Client: A methionine sits at the very end of my target, a DUF1090 domain-containing protein from Jeongeupia sp. HS-3. How does my nanobody meet it?

The target is: MKSRVALMSLSGFLIVGMANAAGEVCTAKISDIENQIRQAREQHNDNRVQGLETALQQTRANCSEAGEQAKLEQRRADANAEVAEAQRDVSKAQRTLDQAKSEGRSAKKIADRQQKLDKAQRKLSERKAELKALGSM

The starting nanobody is: EVQLVESGGGLVQPGGSLRLSCAASGYPFSGATMGWYRQAPGKGREFVAAINFVGKTNYADSVKGRFTISRDNSKNTVYLQMNSLRAEDTAVYYCAAVLFFLGYRVYWGQGTQVTVSS

Predicted starting complex, target first:
């Protein structure tokens, strides 16, 4: 009895937070196809109308907001993995630079490794920005 | 090919205003959530504002009440009206698109510089 109330509260919170990110994709897809059908009819393009009506039927049958939310979550998971990979690349480039300094390597070798670290840091910043866009938009 | 081109950046005094534009091409604009991000020297890229494909807006706390995002689907363009500008708003501003109809791919513009200086 008591555990049912706690689960309902957590489910409600999660659903509200997630639905705001992708909650209207299927509705927007359907509206877009309907607008294209109107335009194709105005142009008397019967073949295009027939193709769009098939796409509309398929979208109504197959598109679900839960399915679109799952795709967005998978894309976010993939983007998060890309950040983790870029973080590891920065750590490796940093260790390689530190090792070259401690071994007294040439100034050219140290500069080359610094350049690789700088590249890895820019890549990490880009991957973080992509992950953030998927979360904020 | 998806392209996002920002414009409208420049130098402005504190308290001033600028309007940024981002012209988009190469995808169905109606299926995109559009946003603005900014990056100051030495900092990461931070969220500023977004407007989704049904017109719902979201803002960073630091810009609420001062900045307004809008979109014109007939022109494939998103705007950022920036009022009451402060020195801390100085950054490169990037347009971003998340293509909800095309696998949630993220695209970025090349950026436009905004400098707020007395």
């Amino acid at each position: 009895m008591k555990s049912r109330v706690a689960l309902m509260s957590l489910s409600g919170f999660l659903i509200v937070g997630m639905a705001n990110a992708a909650g209207e994709v299927c509705t927007a897809k359907i509206s877009d196809i309907e607008n294209q059908i109107r335009q194709a009819r105005e142009q008397h393009n019967d073949n295009r109308v027939q193709g769009l009506e098939t796409a509309l039927q398929q979208t109504r049958a197959n598109c679900s907001e839960a399915g679109e939310q799952a795709k967005l979550e998978q894309r976010r998971a993939d983007a998060n993995a890309e950040v983790a990979e870029a973080q590891r690349d920065v750590s490796k480039a940093q260790r390689t630079l530190d090792q070259a300094k401690s071994e007294g390597r040439s100034a050219k070798k140290i500069a080359d490794r610094q350049q690789k670290l700088d590249k890895a840091q820019r890549k990490l910043s880009e991957r973080k920005a992509e992950l953030k866009a998927l979360g904020s938009m | 090919e998806v392209q996002l081109v920002e414009s409208g950046g420049g130098l402005v005094q504190p308290g001033g205003s600028l309007r940024l534009s981002c012209a988009a091409s190469g995808y169905p604009f109606s299926g995109a959530t559009m946003g603005w991000y900014r990056q100051a020297p030495g900092k990461g890229r931070e969220f500023v504002a977004a407007i989704n494909f049904v017109g719902k807006t979201n803002y960073a706390d630091s810009v609420k009440g001062r900045f307004t995002i809008s979109r014109d689907n007939s022109k494939n363009t998103v705007y950022l009206q920036m009022n009451s500008l402060r020195a801390e708003d100085t950054a490169v501003y990037y347009c971003a698109a998340v293509l909800f109809f095309l696998g949630y791919r993220v695209y970025w513009g090349q950026g436009t510089q905004v400098t707020v200086s007395s």

Consultant: Nothing here is measured: both structures and effects come from prediction. Residues are numbered sequentially along each chain, without an antibody scheme.

That methionine, Met137, is a loop residue in an otherwise helical site, and the binder's Thr33 and Val98 rest against it. The binder's Phe53, Phe100 and Phe101 cover the target helix from Glu24 to Asp32, while its Tyr104 lies along a second stretch, Glu68 to Arg75. Framework residues face the target's last helix, around Ala129 and Ala133.

Client: What does Asn58Glu, in the binder's CDR2, do?

Consultant: It ranks better than the start. Asparagine only grazes the target's Ser136, whereas glutamate hydrogen-bonds to it and forms a salt bridge with target Lys132. The extra length and negative charge probably suit that lysine. This becomes the running best.

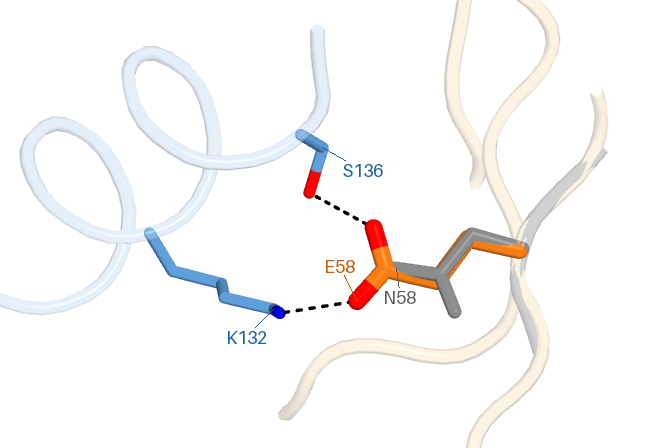
Asn58Glu beside target Lys132 and Ser136, with the old side chain gray, the new one orange and target residues blue. Dashes in these pictures mark polar contacts in a single prediction; the discussion ignores those that don't recur across predictions.

Client: And Phe101Glu/Tyr104Met, in CDR3?

Consultant: Predicted affinity falls sharply. In the running best, Phe101 covers target Ala28 and Lys29, and Tyr104 hydrogen-bonds to target Glu68 while lying against Lys71, Leu72 and Arg75. The mutant cannot be placed reliably, so its contacts are unknown. Losing both rings may remove too much packing surface, but neither mutation can be blamed alone.

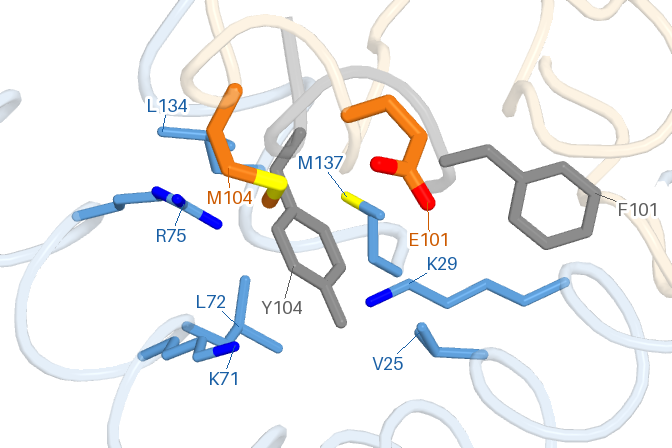
Phe101Glu/Tyr104Met, with target residues including Lys29, Lys71, Leu72 and Arg75.

Client: How does Lys56Arg/Phe101Trp compare?

Consultant: The predicted effect is positive. Trp101 keeps target Lys29 and trades Ala28 for Asp32 and Ile33, while the binder's Phe100 picks up Ala28. In CDR2, Lys56 only brushes target Met18, and Arg56 has no lasting partner. The larger ring is thus the more plausible cause, though this step cannot separate them. Both mutations join Glu58 in the running best.

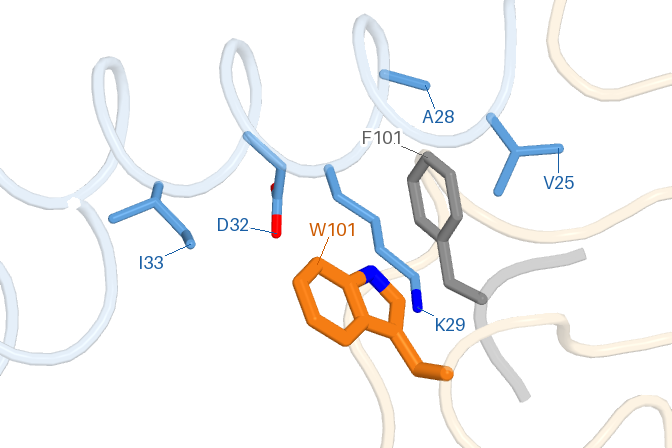
Phe101Trp near target Ala28, Lys29, Asp32 and Ile33.

Client: What about its neighbor, Phe100Leu?

Consultant: That is expected to reduce affinity. Phenylalanine spans the target's Val25, Ala28 and Lys29, but leucine reaches only Val25. Hydrophobic character alone seems insufficient where a broad ring can bridge successive helical turns. Phe100 stays.

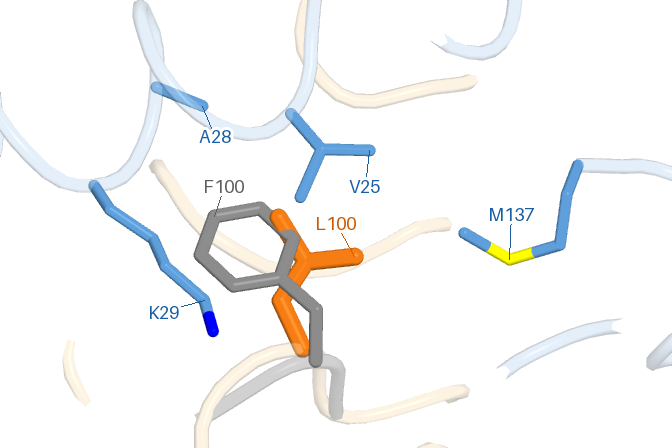
Phe100Leu beside target Val25, Ala28 and Lys29.

Client: In CDR1, what happens with Thr33Ser?

Consultant: It is predicted to be harmless, with no real gain. Serine touches target Met137 as threonine does, and the binder's Asn52 now leans on that methionine too. Threonine's methyl group appears dispensable, but the running best is unchanged.

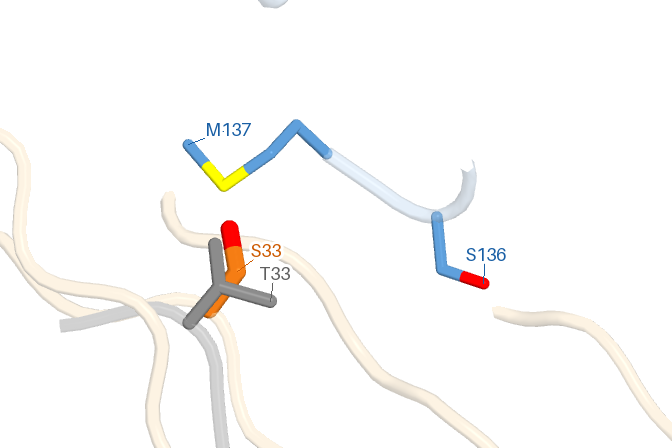
Thr33Ser with target Ser136 and Met137.

Client: And Val98Ala, at the base of CDR3?

Consultant: The design ranks worse. Valine touches both Ala133 and Met137 on the target, while alanine retains only Met137. The binder's Phe53 also loses that methionine. Alanine probably leaves this hydrophobic spot underfilled, so valine remains.

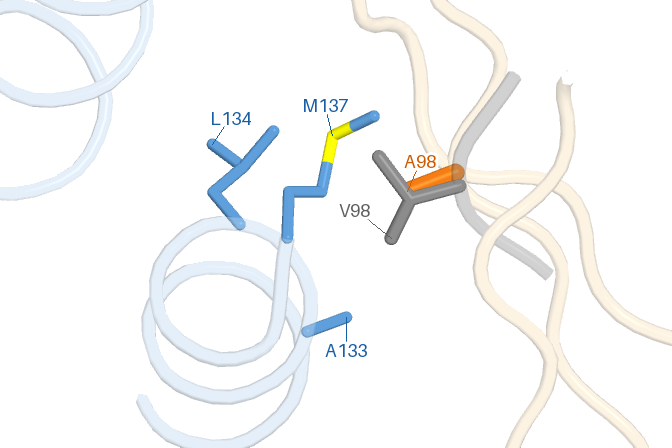
Val98Ala facing target Ala133, Leu134 and Met137.

Client: Does Pro28Thr, in CDR1, make a difference?

Consultant: Predicted affinity hardly moves. Proline just skims target Asp32, whereas threonine sits against it and donates a hydrogen bond. The binder's Trp101 meanwhile exchanges its packing with Asp32 for a hydrogen bond. Such bonds compete with water, which may explain the lack of gain. Proline is kept.

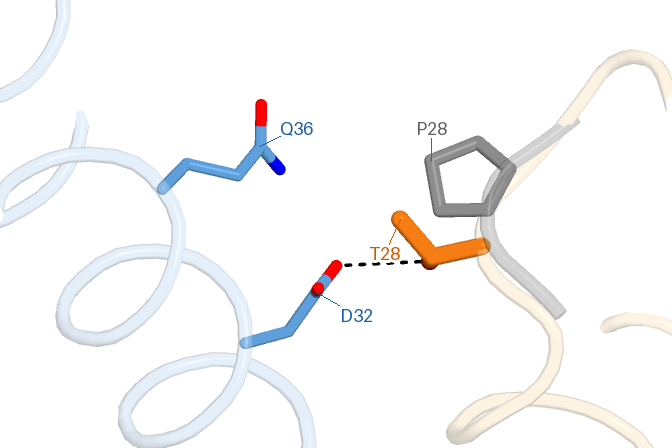
Pro28Thr near target Asp32 and Gln36.

Client: What does Thr33Arg do?

Consultant: It is predicted to be harmful. Arginine maintains the contact with target Met137 but brings its positive charge close to target Arg76. The binder's framework shifts its contacts too: Tyr37 gains a hydrogen bond to target Ser136 but loses Ala129, Lys132 and its bond to the Ala133 backbone. Repulsion and bulk may both contribute, and threonine stays.

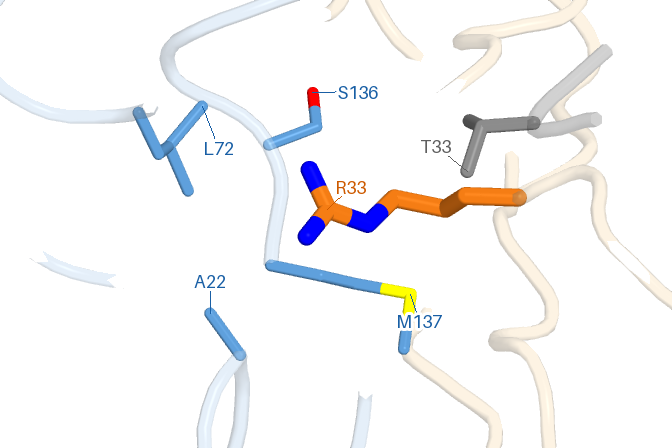
Thr33Arg with target Leu72, Ser136 and Met137.

Client: How about Ala50Tyr, in CDR2?

Consultant: The predicted effect is negative. Alanine scarcely reaches target Ser136, while tyrosine presses against Ser136 and Met137 and hydrogen-bonds to the methionine's backbone. However, the binder's Glu58 loses its salt bridge to target Lys132, and its Tyr37 loses both that lysine and the bond to the Ala133 backbone. The ring seems to displace more valuable contacts than it adds, so it is not adopted.

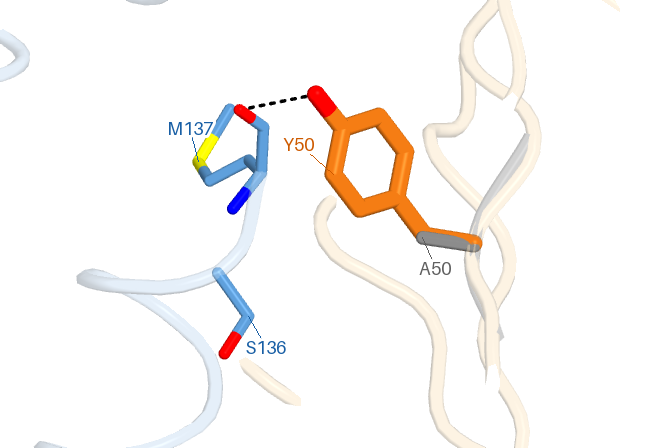
Ala50Tyr beside target Ser136 and Met137.

Client: And the CDR2 pair Val54His/Glu58Asn?

Consultant: Together they rank worse. Histidine preserves valine's contact with target Glu24 and adds a hydrogen bond. Asn58 holds on to nothing consistently, giving up glutamate's links to target Lys132 and Ser136. Given the earlier gain from Glu58, I suspect the reversion, although this step cannot separate the two. Neither is carried forward.

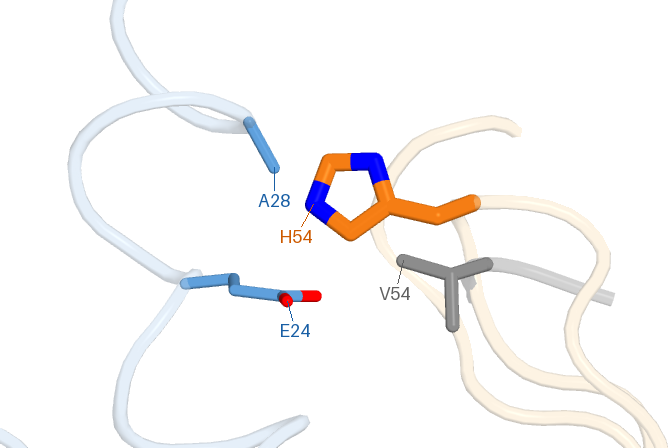
Val54His near target Glu24 and Ala28.

Client: What is the outcome of Thr33Met?

Consultant: It ranks far worse. The new side chain still touches target Met137, and elsewhere the binder's Tyr37 loses target Lys132 while its Trp101 gains a hydrogen bond to Asp32. Those changes do not explain so large a drop. With serine tolerated and both long side chains penalized, I infer that space is limited, even for an uncharged residue. Threonine remains.

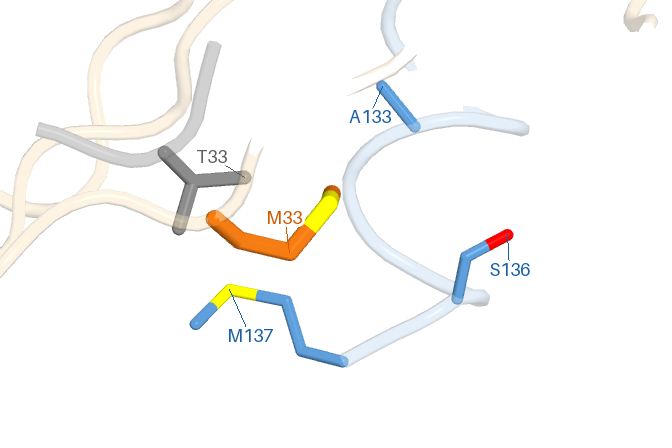
Thr33Met with target Ala133, Ser136 and Met137.

Client: How does Val98Leu fare?

Consultant: Predicted affinity falls steeply. Leucine keeps target Met137 but swaps Ala133 for Leu134. The binder's Tyr37 loses target Ala129, and its Tyr104 loses a backbone hydrogen bond to Arg75. Since both shrinking and enlarging valine hurt, a close fit probably matters here. Valine is retained.

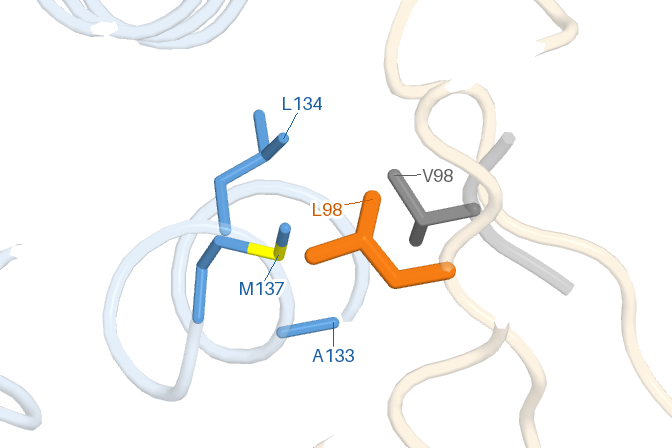
Val98Leu facing target Ala133, Leu134 and Met137.

Client: And Glu58Asn by itself?

Consultant: The reversion is expected to reduce affinity. The salt bridge to target Lys132 and hydrogen bond to Ser136 vanish, leaving a faint touch on the serine. The binder's Tyr37, Phe53 and Tyr104 lose contacts too. This isolates the value of Glu58, which stays, and suggests that the earlier pair could have suffered without any harm from histidine.

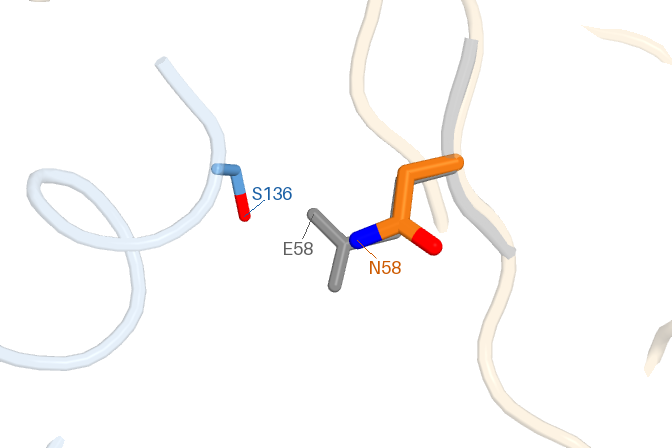
Glu58Asn beside target Ser136.

Client: What about Tyr104Leu?

Consultant: Predicted affinity falls. Leucine still lies against target Lys71, Leu72 and Arg75, and keeps the backbone hydrogen bond to Arg75. It lacks tyrosine's hydrogen bond to target Glu68 and its contact with Met137. Both the hydroxyl and the ring's reach probably count, so the running best keeps tyrosine.

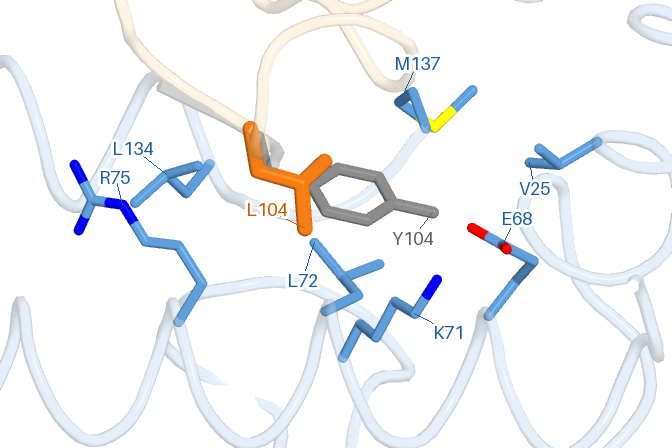
Tyr104Leu among target Glu68, Lys71, Leu72, Arg75 and Met137.

Client: In CDR2, what does Phe53Val do?

Consultant: The mutation is predicted to be harmful. Phenylalanine touches the target's Glu24, Val25, Ala28 and Met137, linking a helix to the chain's end. Valine manages only Ala28 and appears too short to span that gap. Phe53 stays.

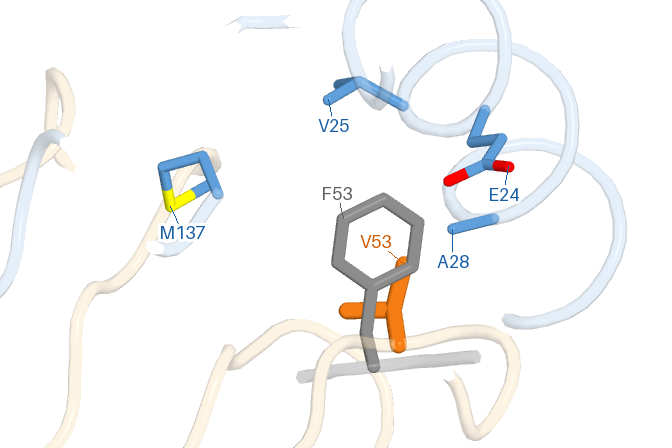
Phe53Val with target Glu24, Val25, Ala28 and Met137.

Client: How does Val98Ile/Gly103Ser compare?

Consultant: This CDR3 pair ranks worse. Isoleucine keeps target Ala133 and Met137 and adds Leu134, while serine, like glycine, only grazes target Arg75. The binder's Trp108 gains target Glu126, but its Tyr37 loses Lys132 and the Ala133 backbone bond, and its Phe53 loses Met137. Crowding would fit the leucine result, though replacing glycine could also strain the loop. Neither mutation is kept.

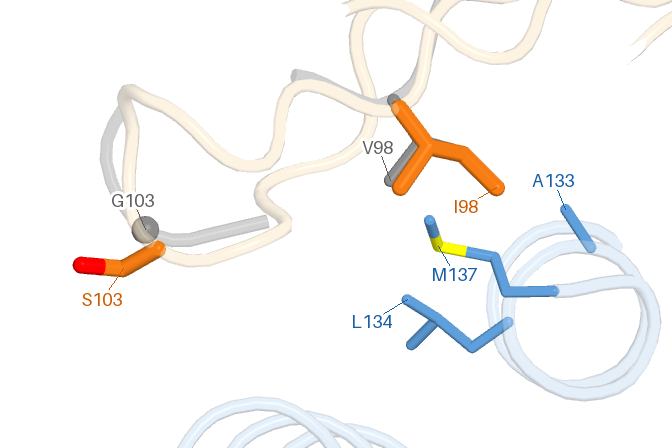
Val98Ile/Gly103Ser, with target Ala133, Leu134 and Met137.

Client: And Val54Gln?

Consultant: The predicted effect is neutral. Glutamine replaces valine's packing against target Glu24 with a hydrogen bond to it, and the binder's Thr33 gains contact with Ser136. It looks like an even trade at a position that accepts either chemistry. The running best keeps valine.

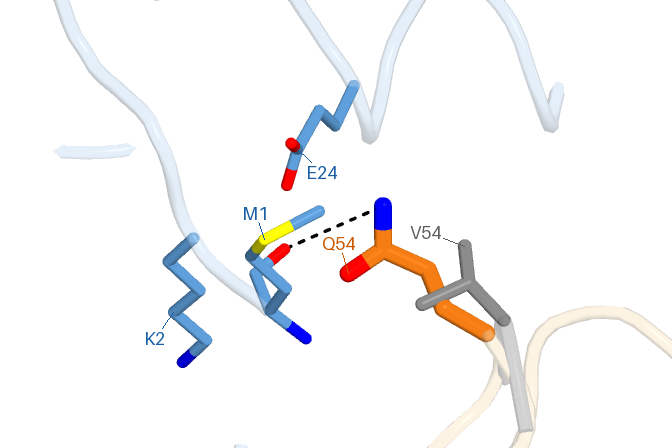
Val54Gln near target Met1, Lys2 and Glu24.

Client: What happens with Phe100Ile/Trp101Arg?

Consultant: They are expected to reduce affinity. Isoleucine keeps target Val25 and Lys29 and gains Met137, but loses Ala28. Arginine touches only Lys29, giving up tryptophan's contacts with Asp32 and Ile33, and forms no salt bridge with the aspartate. Reduced aromatic coverage is a plausible cause, though the blame cannot be divided. Both rings stay.

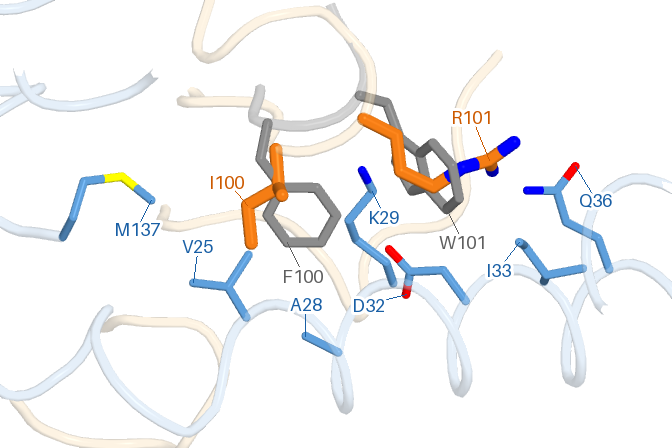
Phe100Ile/Trp101Arg along target Val25, Ala28, Lys29, Asp32 and Ile33.

Client: Which design comes out best overall?

Consultant: The one carrying Lys56Arg/Asn58Glu/Phe101Trp. It ranks far better than the start, and its interface is predicted with confidence.

Its sequence is: EVQLVESGGGLVQPGGSLRLSCAASGYPFSGATMGWYRQAPGKGREFVAAINFVGRTEYADSVKGRFTISRDNSKNTVYLQMNSLRAEDTAVYYCAAVLFWLGYRVYWGQGTQVTVSS

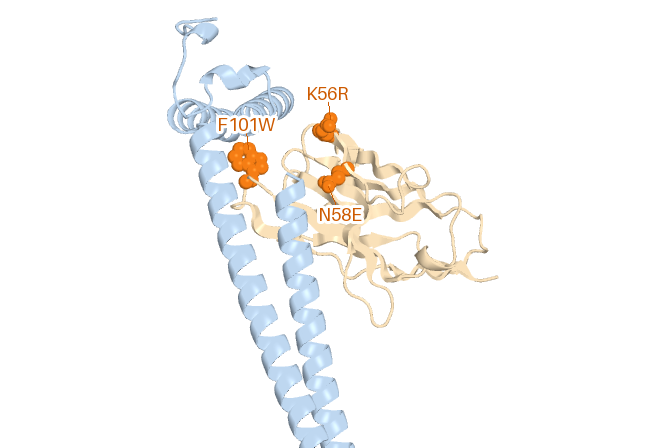
The final complex, with the target pale blue, the binder pale orange and side chains that differ from the start as orange spheres.

Client: So what does this target want from a binder?

Consultant: The predictions favor broad aromatic side chains at binder positions 53, 100 and 101, covering the target helix from Glu24 to Ile33. Phenylalanine suits the first two and tryptophan the third, although its benefit is never separated from that of Arg56. They also favor tyrosine at 104, reaching from target Glu68 to Met137, and glutamate at 58, pairing with target Lys132 and Ser136.

Around the target's Met137, fit seems to matter more than added contact. The binder does best with valine at 98, threonine or serine at 33, and alanine rather than tyrosine at 50. Its framework residues Tyr37, Arg45, Phe47 and Trp108 line the target's last helix, and several poorer designs lose Tyr37 contacts, though none of these residues is varied directly.

Binder positions 28 and 54 tolerate polar replacements, but the new hydrogen bonds bring no predicted gain. On this evidence, avoid replacing the interface rings with aliphatic or charged side chains, giving up the acid at 58, resizing Val98, or putting bulky residues at 33 and 50.